Reading the interface between a nanobody and a DUF1330 protein

The target is a DUF1330 domain-containing protein from Bradyrhizobium. The site considered here spans helices, strands and loops, including the start of the chain, and mixes hydrophobic side chains with polar and charged ones.

Target sequence: MIIFPFGFYVLDGKTPVYVGNDLEAQNTVRAWMEANPDQIRLGFDEVGPMQVLTVFQGSDHGASRSRMDQAPLLFETTISGAPDDLEARRRYNDYDAALGGHAELVGLANSRLS

The binder is a nanobody, a single antibody domain with three variable loops, CDR1, CDR2 and CDR3.

Starting sequence: EVQLVESGGGLVQPGGSLRLSCAASGFKFSWYSMSWVRQAPGKGLEWVATIYDEDDSTDYVDSVKGRFTISRDNAKKSLYLQMNSLRAEDTAVYYCAKEPRYEDYKYTYYRGQGTLVTVSS

Residues are numbered sequentially along each chain, not by an antibody scheme. All structures and effects on binding described here are computed predictions, not laboratory measurements. Each mutant is built on and compared with the template, the best design so far, which at first is the starting sequence.

Q: What does S57L/Y107W, with one change in CDR2 and one in CDR3, do?

A: It ranks about level with the template, which stays. Binder Y107 lies against target R30 and M33, and the larger tryptophan also reaches F8, Q26, V29, G58 and S59 but drops a backbone hydrogen bond to target E34. Binder L57 meets target R65. A wider footprint need not bring a predicted gain.

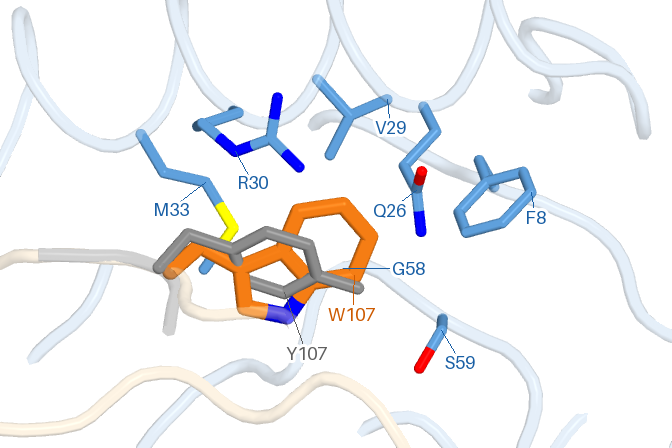
Y107W near target F8, Q26, R30 and M33, with the old side chain gray, the new one orange and target residues blue. Throughout, dashed lines are the polar contacts of just the one model drawn; the discussion ignores those that don't recur across predictions.

Q: How does Y102I, in CDR3, fare?

A: It is predicted to bind worse. The tyrosine rests on target M33 and I40 and makes a backbone hydrogen bond to Q57. The isoleucine cannot be placed reliably, so its contacts offer no explanation, though a short, branched side chain may fill this space poorly.

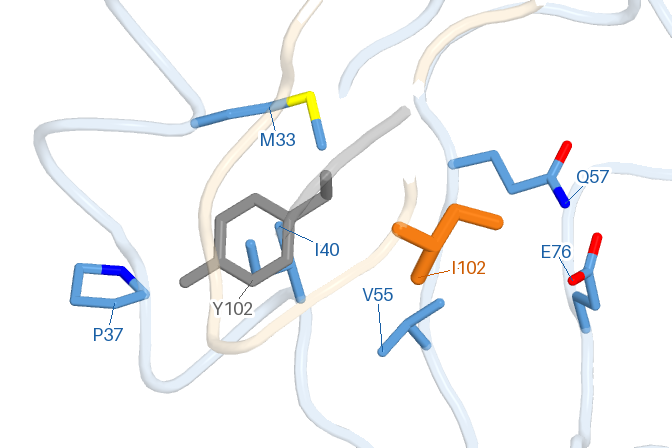
Y102I beside target M33, I40, V55 and Q57.

Q: What about Y52M/E99S, which removes a ring from CDR2 and a charge from CDR3?

A: This mutant ranks lower. At binder position 52, methionine trades target H61 and R65 for G62 and S64. Binder S99 hydrogen bonds to target H61 but lacks the glutamate's salt bridge to target R91. Either change could be responsible, and neither is kept.

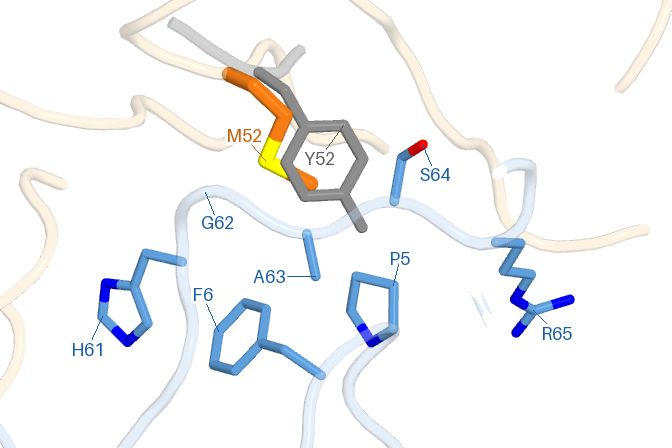
Y52M along the target loop from H61 to R65.

Q: How does the CDR3 pair E99M/R101H compare?

A: Predicted binding is essentially unchanged, so the template stays. Binder M99 gives up the salt bridge to target R91 and settles against target F4, F6 and H61. Binder H101 replaces a salt bridge to target E76 with hydrogen bonds to E76 and Q57. The new contacts may roughly repay the lost charge pairs.

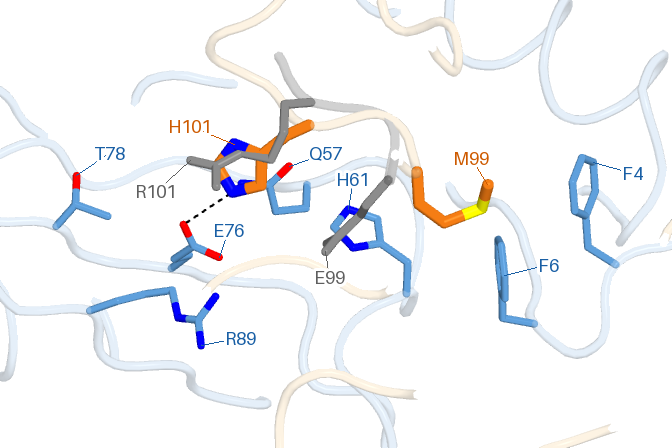
E99M/R101H among target F4, F6, Q57, H61 and E76.

Q: What follows from Y52L/E54Y, both in CDR2?

A: The result is a predicted loss. Binder Y54 finds target R91, but L52 only grazes the loop where the tyrosine lay against target H61, A63 and R65. Binder S33 also loses its hydrogen bond to the target H61 backbone. Position 52 may need its ring, although no mutant changes it alone.

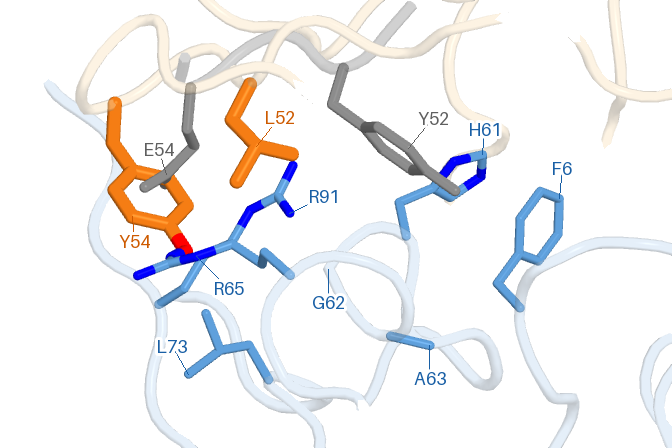
Y52L/E54Y with target H61, G62, A63, R65 and R91.

Q: Where does Y52F/D59S rank?

A: It ranks alongside the template and is not adopted. The phenylalanine shifts to target P5, F6 and S64, while binder S59 touches target P5 as the aspartate did. Set beside the methionine and leucine mutants, this suggests that the ring at position 52 matters more than its hydroxyl.

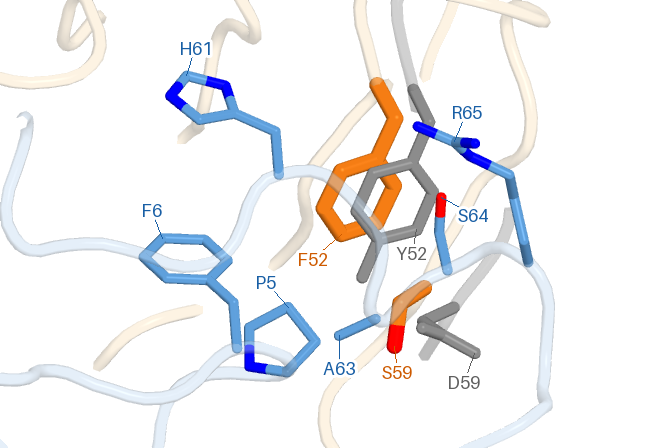
Y52F/D59S near target P5, F6, H61 and S64.

Q: What is the effect of R101H/Y105D?

A: There is no clear predicted difference, and the template stands. Binder H101 again hydrogen bonds to target Q57 and E76. Binder Y105 touched target P37 and hydrogen bonded to R41, whereas the aspartate finds no lasting partner, so those contacts appear dispensable.

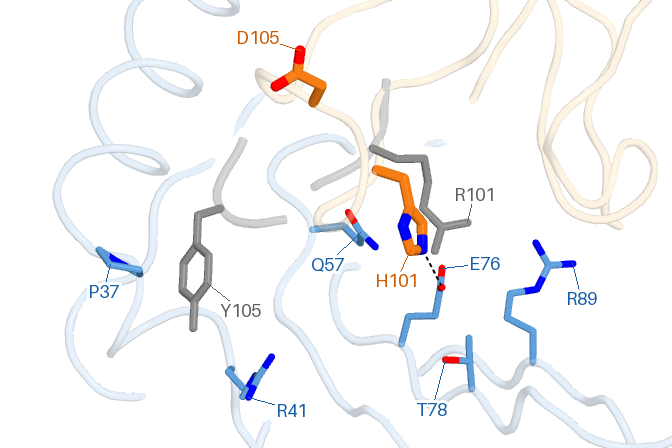
R101H/Y105D with target P37, R41, Q57 and E76.

Q: And Y105N/Y109H, which replaces two CDR3 tyrosines?

A: The ranking hardly moves, and neither change is kept. Binder N105 only brushes target E34 and P37. Binder H109 skims target Q26, where the tyrosine had no consistent contact. Position 105 again looks tolerant.

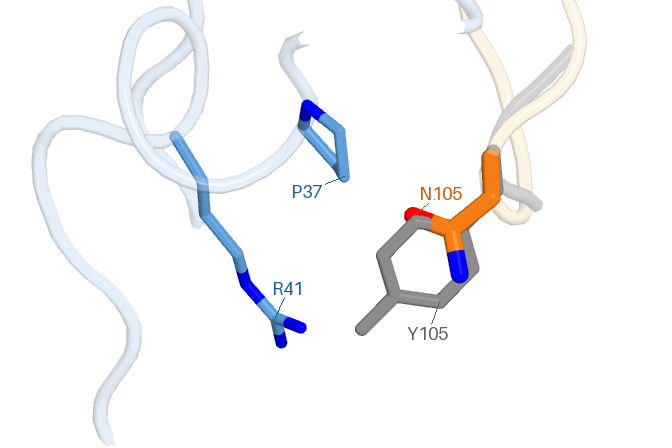
Y105N beside target P37 and R41.

Q: What does E99H do on its own?

A: It is predicted to bind better and becomes the template. The histidine keeps the contact with target H61 and adds F6, at the cost of the salt bridge to target R91. A largely neutral ring plausibly suits these aromatic neighbours better than a carboxylate does. CDR2 also gains hydrogen bonds, from the binder E54 backbone to that of target G62 and from binder D59 to target S64.

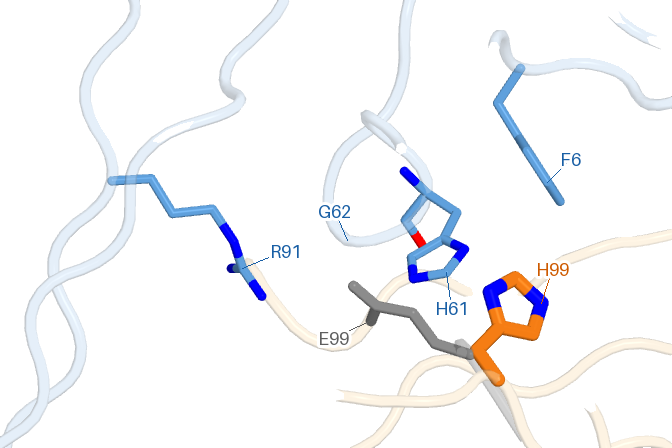
E99H among target F6, H61, G62 and R91.

Q: With H99 in place, how does T108H/Y109L fare?

A: It brings a predicted gain, and both changes are carried forward. In the E99H template, binder Y109 contacts target F6, F8, Q26 and H61. Leucine instead meets target L23, a natural hydrophobic partner, and makes a backbone hydrogen bond to Q26 in the same helix. Binder H99 now reaches target F4. Binder position 108 stays at the fringe, so the leucine is the likelier cause, but it is not tested alone.

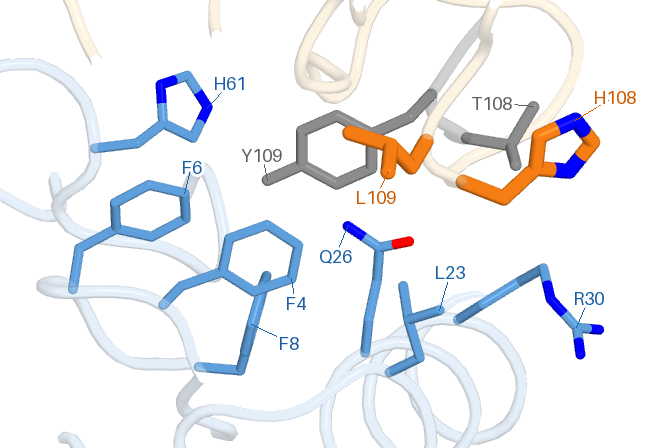
T108H/Y109L near target F6, F8, L23, Q26 and R30.

Q: What happens with D55T, in CDR2?

A: It ranks lower. The aspartate only just reaches target R67, and the threonine holds no contact, so direct interactions explain little. The backbone hydrogen bond between binder E54 and target G62 disappears, hinting that the aspartate helps shape CDR2.

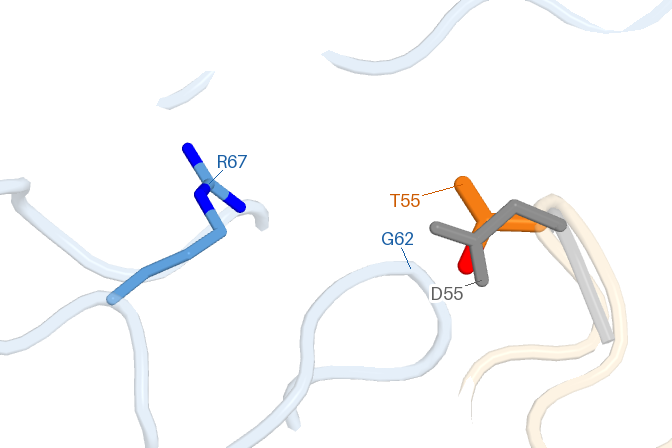
D55T near target G62 and R67.

Q: How does D59G/Y102N compare with the template?

A: It is predicted to bind far worse. Binder N102 keeps the backbone hydrogen bond to target Q57 but leaves I40 and V55 for M33. Binder G59 loses target P5 and the hydrogen bond to S64. A small polar residue probably covers the hydrophobic patch poorly, and glycine may loosen CDR2, but their shares cannot be separated.

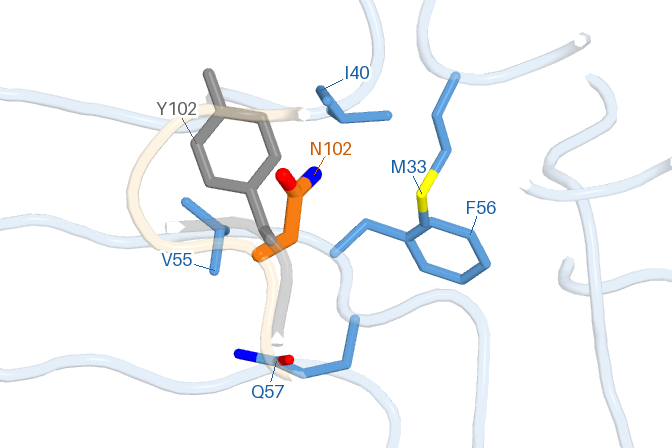
Y102N with target M33, I40, V55 and Q57.

Q: What comes of E54L/K106P, which removes a charge from both CDR2 and CDR3?

A: This mutant ranks higher and becomes the template. Binder E54 had a salt bridge to target R67 and a backbone hydrogen bond to G62, and leucine gives up both to lie against target R91. Binder K106 had no stable partner, and proline only grazes target R30, but its neighbour Y107 gains a hydrogen bond to target S59. Proline may steady CDR3, though the contacts do not settle which change helps.

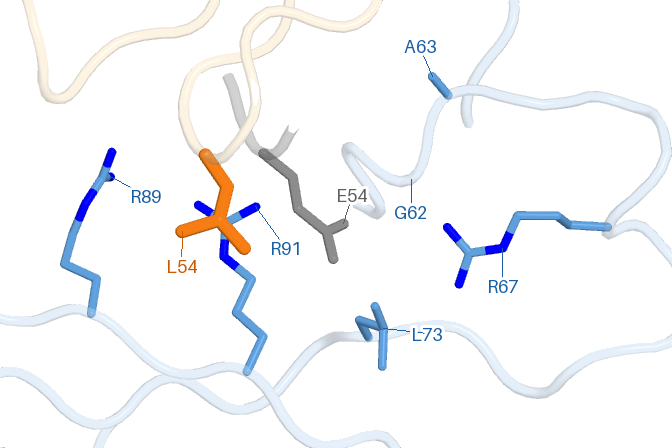
E54L with target G62, A63, R67 and R91.

Q: Where does R101F/H108R rank?

A: It ranks lower. Phenylalanine rests on target Q57 but cannot replace the arginine's salt bridge to target E76, while binder R108 remains peripheral. Binder R101 sits close to the like charges of target R89 and R91, yet relieving that repulsion is apparently not enough here.

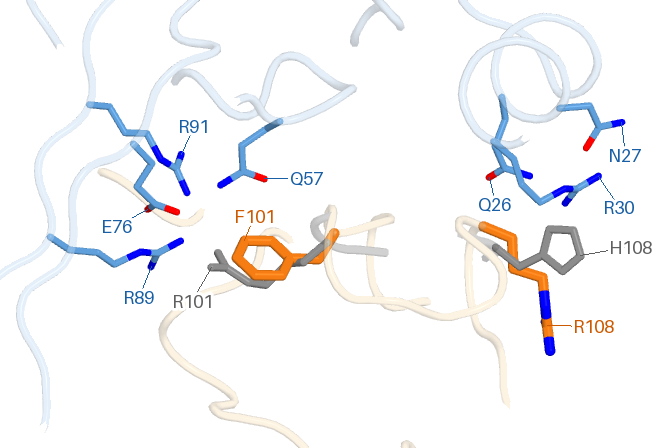
R101F/H108R with target Q26, R30, Q57, E76, R89 and R91.

Q: What does Y102W/Y107A, which enlarges one ring and removes another, do?

A: The predicted loss is large. Binder W102 keeps the tyrosine's contacts and adds target L53. Binder A107 has only a backbone hydrogen bond to target R30, where the tyrosine covered Q26, V29, R30 and M33. Uncovering that helix is the likelier cause, especially as tryptophan at position 107 was tolerated, but W102 may contribute.

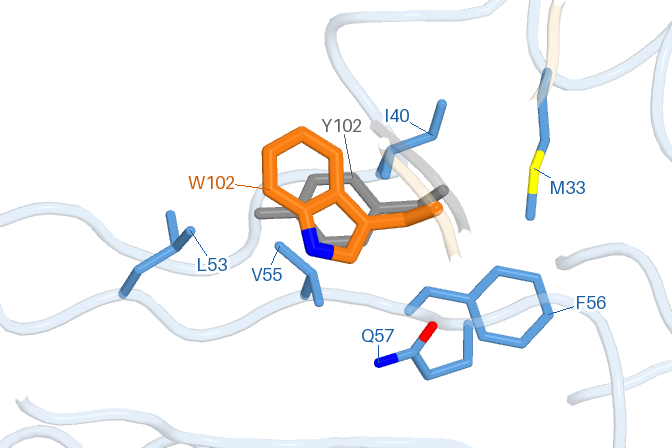
Y102W beside target I40, L53, V55 and Q57.

Q: How does T50P, at the start of CDR2, turn out?

A: It is predicted to bind worse. Proline sits more closely against target P5 than threonine did, but binder S33, Y52 and D59 lose their packing with target H61, F6 and P5, respectively. Lacking a backbone amide hydrogen, proline may distort the strand that positions these neighbours.

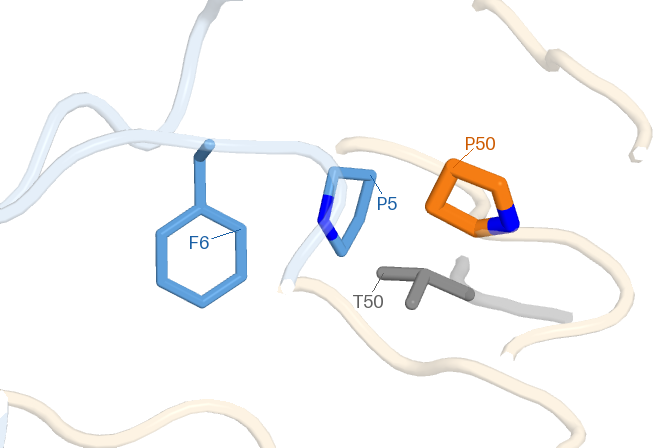
T50P next to target P5 and F6.

Q: What about S57R/R101A, which adds an arginine to CDR2 and takes one from CDR3?

A: The pair gives a predicted loss. Binder R57 only skirts target A63, S64 and R67, and A101 has no way to pair with target E76. Both mutants with histidine at position 101 kept a bond to E76 and held their rank, so that polar link seems valuable, although this position is never changed alone.

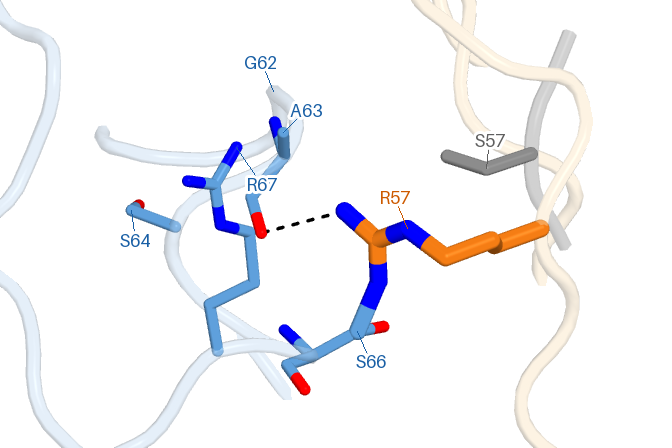
S57R near target A63, S64 and R67.

The best design overall carries E54L/E99H/K106P/T108H/Y109L. It is predicted to bind far better than the starting design, and its interface is modelled with confidence.

Final sequence: EVQLVESGGGLVQPGGSLRLSCAASGFKFSWYSMSWVRQAPGKGLEWVATIYDLDDSTDYVDSVKGRFTISRDNAKKSLYLQMNSLRAEDTAVYYCAKHPRYEDYPYHLYRGQGTLVTVSS

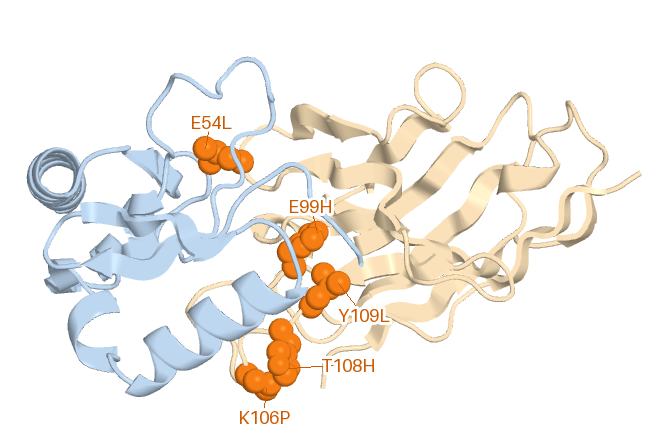
The whole final complex, with the target pale blue, the binder pale orange and the side chains that differ from the start as orange spheres.

The predictions favor a binder whose CDR3 covers the target's hydrophobic patches. That means a large aromatic at position 107 over target Q26, V29, R30 and M33, tyrosine at 102 on target I40 and V55, and histidine rather than glutamate at 99 beside target F4 and F6. Leucine at 109, against target L23, is favored together with H108. Binder position 101 appears to need a side chain that can bond to target E76, such as arginine or histidine.

In CDR2, the predictions favor an aromatic ring at 52 near target F6 and H61, and leucine at 54 against target R91 when paired with proline at 106. Untested contacts complete the modelled interface: binder W31 lies on target T78 and R89, binder D53 pairs with target R89 and R91, and framework residues V37, L45 and W47 gather around target I2.

Binder position 105 seems to allow variety. The changes to avoid, on these predictions, are proline at 50, threonine in place of aspartate at 55, a nonpolar side chain at 101, and the loss of a ring at 52, 102 or 107.